Scientist: The target is an antibiotic biosynthesis monooxygenase from Actinomycetes: MSTIELNGTLICKDVSDVSSVERFLPKHVELSRDEPGCLRFEVTQSDDPLVWNVSEQSTDQASFDSHQARVKASEWGHATSHIPCDYTIARPEEAEMVDYHRQSPSGSPGRDSDGGIH

The starting design is a 66-residue minibinder: TEFERAKAELRALFEELVRKTGSGKVRRFMERVMRFFDENPPTAMFLRIARRLVPWIRRQLRKADQ

The two are predicted to dock like this:
């Protein structure tokens, strides 16, 4: 069985972004941890108050994809889609790793066409 | 008030950082931060954000002295 791990940072550009994160994070964590395939879901503010550490683990690719789809449609997804992120997505049991980076495109939510996920 | 005192402390620290770095980028960031707190009600969330910024700016000031 191959788990999927996502680790990285959500990089707020100002305190308006931080307030959006703080406002929507409690429900986002609750809903994420309630997903059947969620093994770990943590979002914590770093020593830099603009930077948030993200750590996720899913049981399989299907659970990971289902999580990403729910997040995209959620209040959290809409409120934070403009915030840059820098993630590494890995399958440790298969020694496989892919980087994902999202800049903050003006007015354009969504994923990198490069096949990256959040 | 506690919120107003936190804002005043934050502004003083930011102004010192702008002075030490001479950075227009830091000045513009300070202006956005202070505008944000001026335009929003003094809630527990906003006070918490302001309180976290204070030690972070003090660390930046220490780095600027090196």

Where does it sit?

Colleague: The structures and binding outcomes here are all computed, not measured. Binder helix 2 sets F29 against target L50, V33 against V15, and F36 across V15, S16 and S19. On binder helix 3, M45 and I49 cover the target helix around S19, while R48 and R52 form salt bridges with target E22. Binder R52 also reaches target Q45, and L53, W56 and R59 meet the target loop from D47 to P49.

Scientist: With that as the baseline, can the F36Y variant out-bind it?

Colleague: No, it is predicted to fall far short. Phenylalanine lies across target V15, S16 and S19, whereas the tyrosine variant cannot be placed reliably. The added hydroxyl may lack room or a hydrogen-bond partner there.

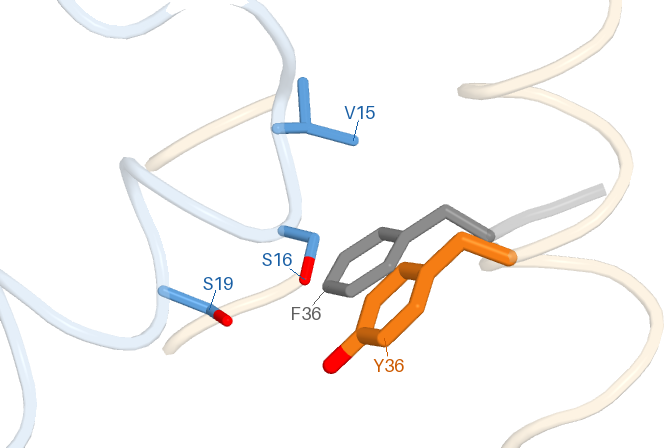
F36Y laid onto the earlier pose, with the old side chain gray, the new one orange, and target V15, S16 and S19 blue. Here and below, any dashes link polar atoms that lie close in one sampled model; the text counts only contacts that most of the models share.

Scientist: What is the net effect of R52W?

Colleague: A predicted loss in binding. Arginine pairs with target E22 and hydrogen-bonds to Q45. With tryptophan the binding geometry is uncertain, but a bulky ring plausibly suits those polar partners poorly.

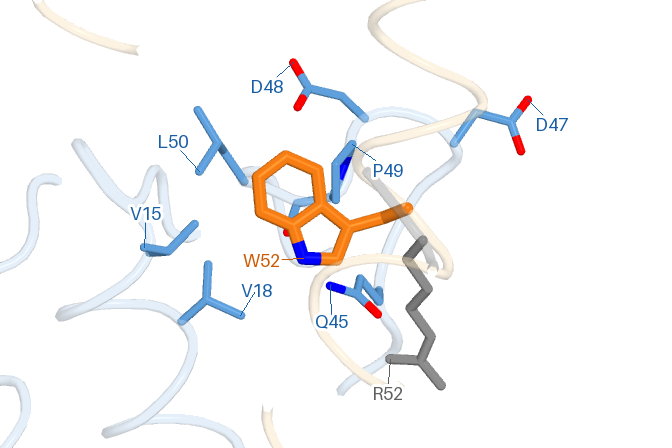
R52W laid onto the earlier pose, near target V15, V18, Q45 and D47 to L50.

Scientist: Does L53F weaken or strengthen binding?

Colleague: It strengthens predicted binding. Leucine touches only target P49, while phenylalanine spans P49 and V15, probably filling the hydrophobic space between loop and helix better. Binder F37 also gains target V15, although I49 loses it and M45 leaves S19. L53F joins the baseline.

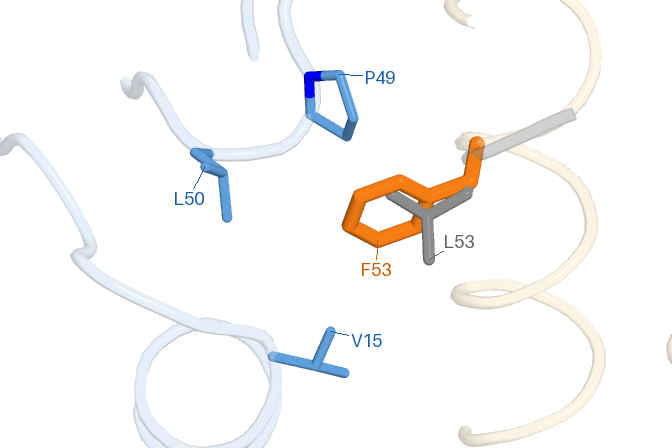
L53F with target V15, P49 and L50.

Scientist: Can a variant with F3R and W56Y beat that baseline?

Colleague: No, its modelled binding is far weaker. Binder position 3 has no stable target contact either way, and Y56 keeps tryptophan's contacts with target D48 and P49. Elsewhere, binder I49 regains V15, but F36 loses S16, F37 loses V15 and M45 loses E22. Arginine might disturb the binder's fold, or the smaller ring might cover the loop less well; the two changes cannot be separated.

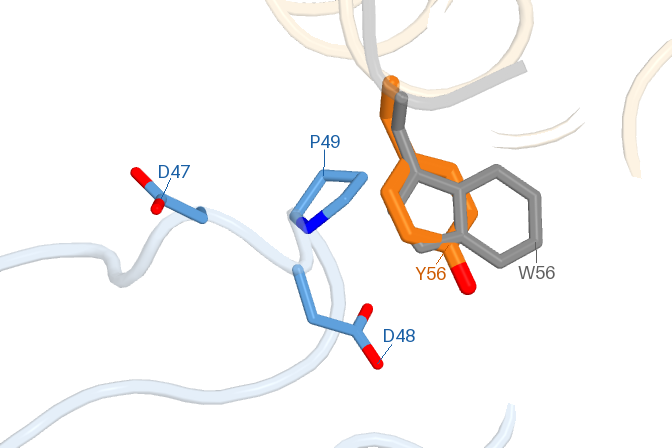
W56Y with target D47, D48 and P49.

Scientist: What does M45K do to binding overall?

Colleague: It brings a large predicted loss. Methionine rests against target E22, while lysine moves to S19 and hydrogen-bonds to its side chain and backbone. Those bonds may not repay the cost of partly burying a charge.

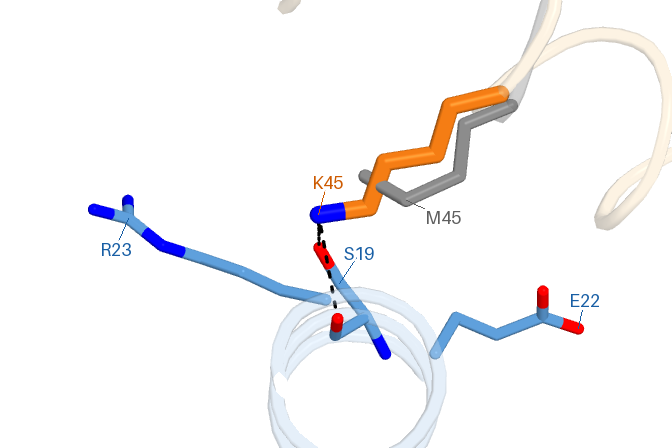
M45K with target S19, E22 and R23.

Scientist: Is binding weaker or stronger with V33T?

Colleague: Stronger, in the prediction. Threonine resembles valine in shape and keeps the contact with target V15. Binder R32 now touches target D14, and M45 reaches R23. No hydrogen bond to the target appears for the new hydroxyl, so a small shift in seating may be responsible. V33T is carried forward.

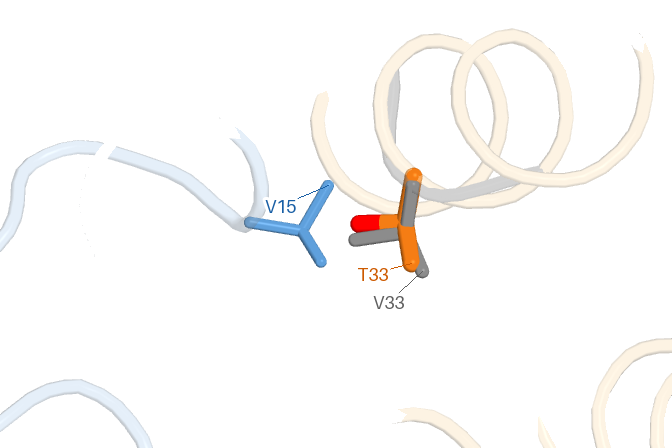
V33T beside target V15, with the old binder laid onto the new pose.

Scientist: Can W56L out-bind the updated baseline?

Colleague: No, it is expected to bind far more weakly. Tryptophan covers target D48 and P49, but leucine reaches only P49. This loop seems to need a broad surface laid against it.

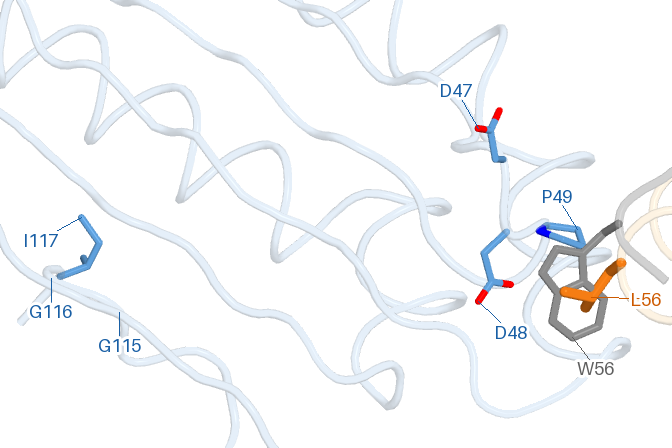
W56L with target D47 to P49 and G115 to I117.

Scientist: What is the net effect of F53M?

Colleague: A loss in computed binding. In the current baseline, F53 touches target V15, P49 and L50; methionine gives up L50. Nearby contacts also reshuffle, with binder F46 gaining target S19 and F37 losing V15, among others. The ring apparently fills this space better than either methionine or leucine.

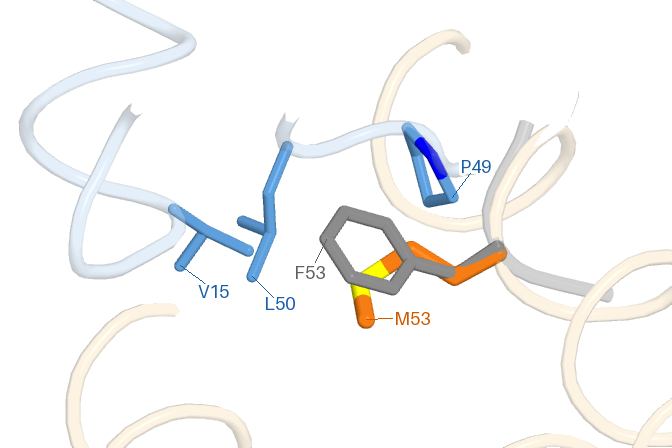
F53M with target V15, P49 and L50.

Scientist: Does R52K weaken or strengthen binding?

Colleague: Neither; predicted binding is steady. In this baseline, R52 lies against target Q45 and hydrogen-bonds to it, without the earlier E22 salt bridge. Lysine keeps the hydrogen bond, which may be enough. The baseline retains arginine.

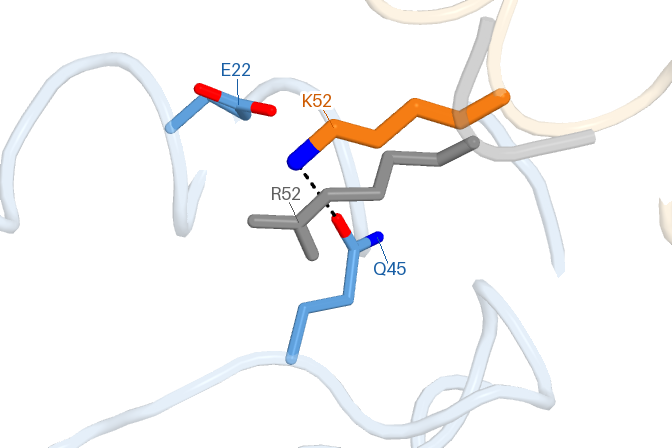
R52K with target E22 and Q45.

Scientist: Can R32E do better than the baseline?

Colleague: No, the prediction is a tie, so R32 stays. Arginine touches target D14, and glutamate makes no lasting contact. Since even reversing the charge is tolerated, that contact probably contributes little.

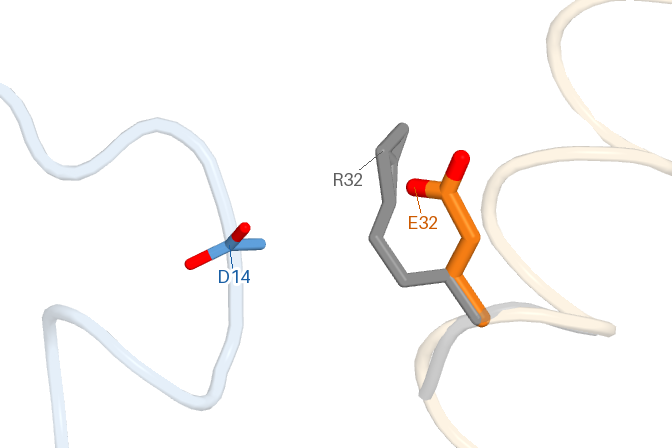
R32E with target D14.

Scientist: What is the net result of T1S together with N40Q?

Colleague: A gain in predicted binding, and both enter the baseline. These are conservative polar changes in binder loops, with no persistent target contact before or after. The contacts don't explain the gain, and neither change can be credited alone.

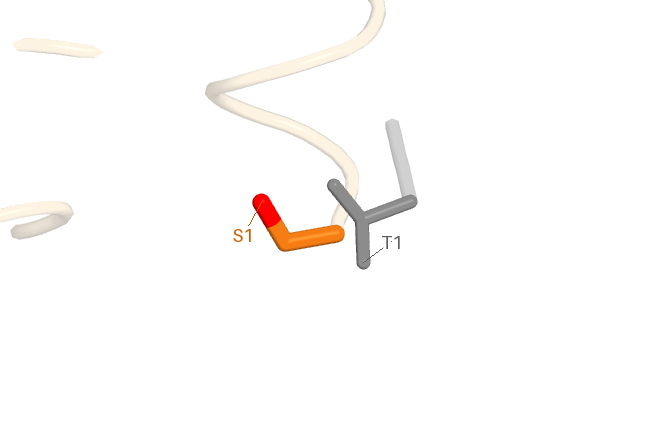
T1S, with no target residue close enough to be drawn.

Scientist: Does K25A weaken or strengthen binding?

Colleague: Neither, as modelled. Lysine only grazes target D112 and D114, and alanine has no regular contact. The opposite charges look attractive, but so marginal an encounter seems to add little. The baseline keeps K25.

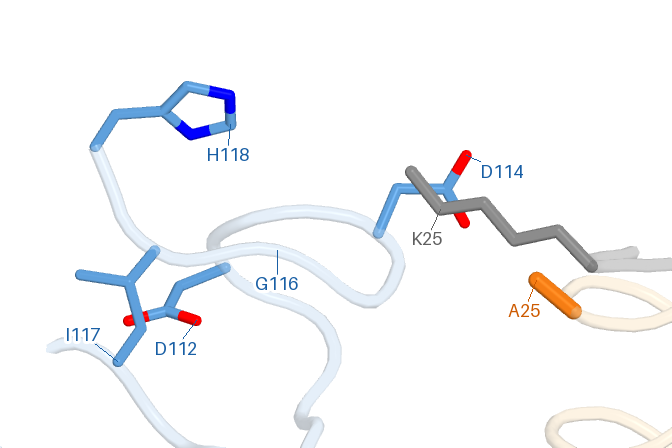
K25A with target D112, D114 and G116 to H118.

Scientist: Can R52K out-bind the baseline now that it carries S1 and Q40?

Colleague: No, it is predicted to tie, and R52 stays. This time lysine rests against target Q45 without arginine's hydrogen bond. A long, flexible, positive side chain may therefore matter more than that particular bond.

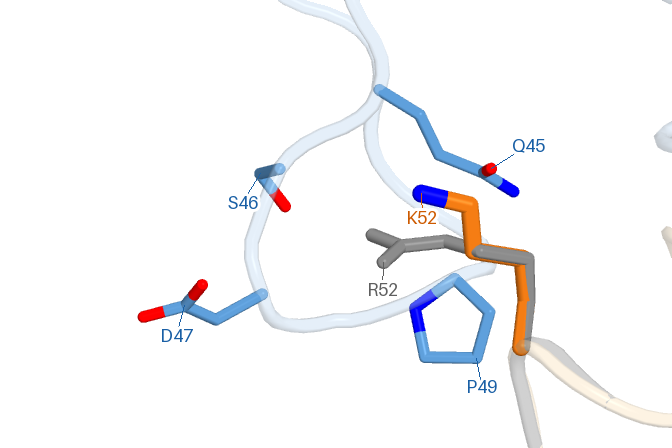
R52K with target Q45, S46, D47 and P49.

Scientist: What is the net effect of combining F37D and R48N?

Colleague: A large loss in predicted binding. In the baseline, F37 touches target V15 and R48 forms a salt bridge with E22; the variant has no dependable placement. Aspartate puts a charge where a hydrophobic ring was, and asparagine is shorter than arginine and neutral. Either change, or both, could be responsible.

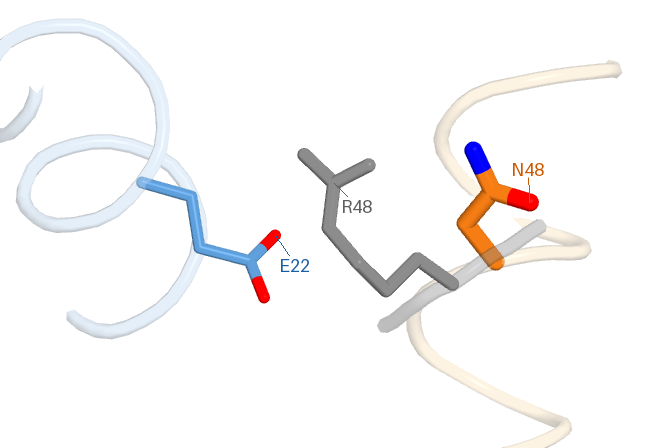
R48N with target E22.

Scientist: Do F36L and M45L together weaken or strengthen binding?

Colleague: They are predicted to weaken it. Binder L36 keeps target V15 and adds D14 but loses S16 and S19, while L45 keeps E22 and loses R23. Binder F46 picks up V15 and S19, but T33 leaves V15 and I49 leaves E22. The leucines may span the target helix less well, though their separate effects are unknown.

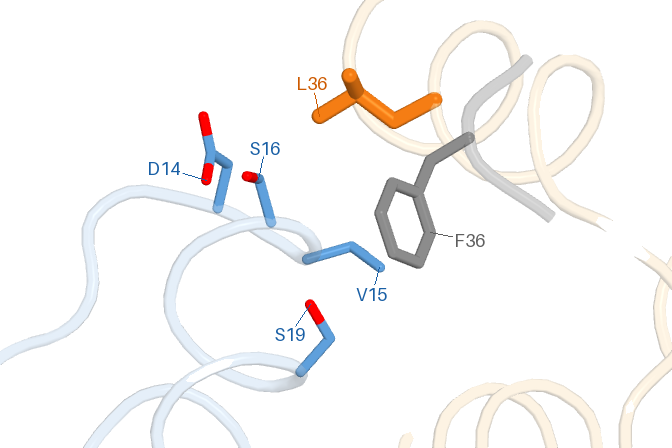
F36L with target D14, V15, S16 and S19.

Scientist: Can R52F out-bind the baseline?

Colleague: No, its computed binding falls far short. Phenylalanine touches target Q45 and adds P49, but has neither arginine's charge nor its hydrogen bond. With tryptophan also unfavorable and lysine tolerated, this position appears to prefer a flexible cation to a ring.

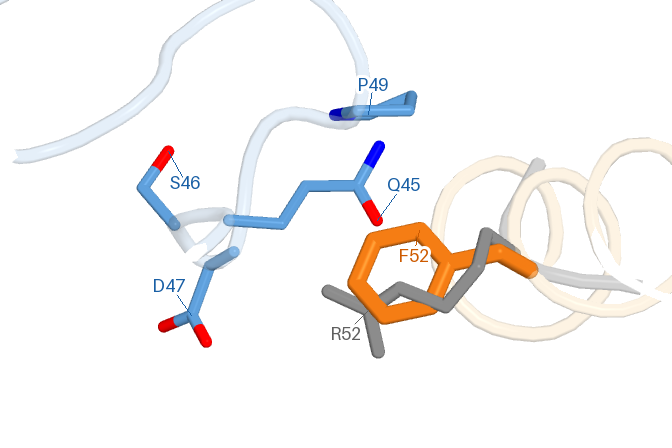
R52F with target Q45, S46, D47 and P49.

Scientist: What is the net effect of K25R?

Colleague: None on predicted binding, so K25 stays. Lysine's glancing contact with target D112 and D114 gives way to no sustained contact for arginine. As with alanine, this suggests the position lies outside the working interface.

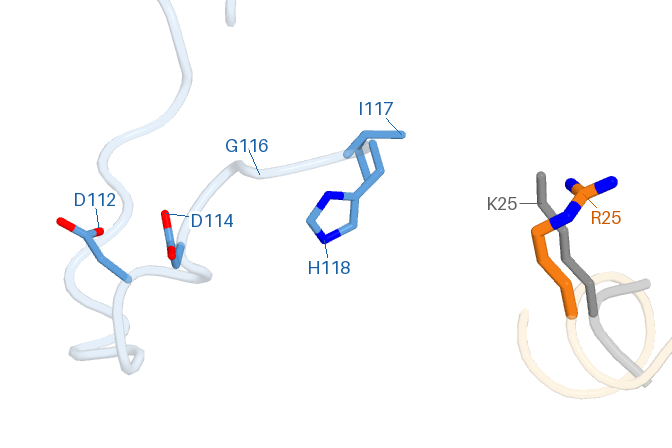
K25R with target D112, D114 and G116 to H118.

Scientist: Which design comes out best overall?

Colleague: The one carrying T1S, V33T, N40Q and L53F. It is predicted to bind far better than the start, with a confidently modelled interface. Its sequence is: SEFERAKAELRALFEELVRKTGSGKVRRFMERTMRFFDEQPPTAMFLRIARRFVPWIRRQLRKADQ

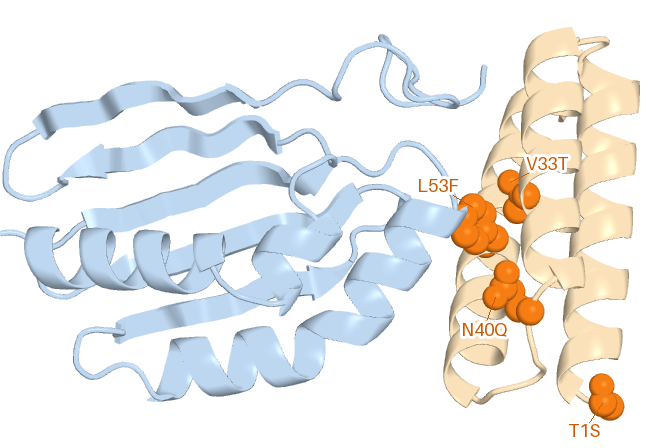
The whole final complex, with the target pale blue, the binder pale orange, and side chains that differ from the start as orange spheres.

Scientist: So what does this target want from a binder?

Colleague: The predictions favor broad hydrophobic cover over target V15, P49 and L50. Binder F53 bridges all three, F36 and F37 close around V15, F29 meets L50 and I117, and W56 covers D48, P49 and I117. At binder position 33, beside V15, threonine is favored over valine. Along the target helix, binder I49 lies against V18, S19 and E22, and the flexible, uncharged M45 against E22 and R23.

Around that patch, the favored design uses long, positive side chains: binder R48 pairs with target E22, R59 hydrogen-bonds to the D47 backbone, and either arginine or lysine at 52 meets Q45. The roles of F29, I49 and R59 rest on modelled contacts alone, and F37 and R48 are changed only together. Binder positions 25 and 32 look tolerant, while S1 and Q40 are favored as a pair for no evident reason.

The predictions argue against tyrosine at 36, lysine at 45, aromatic rings at 52, leucine or methionine at 53, and leucine at 56. They favor keeping the hydrophobic cover intact, even over adding new hydrogen bonds.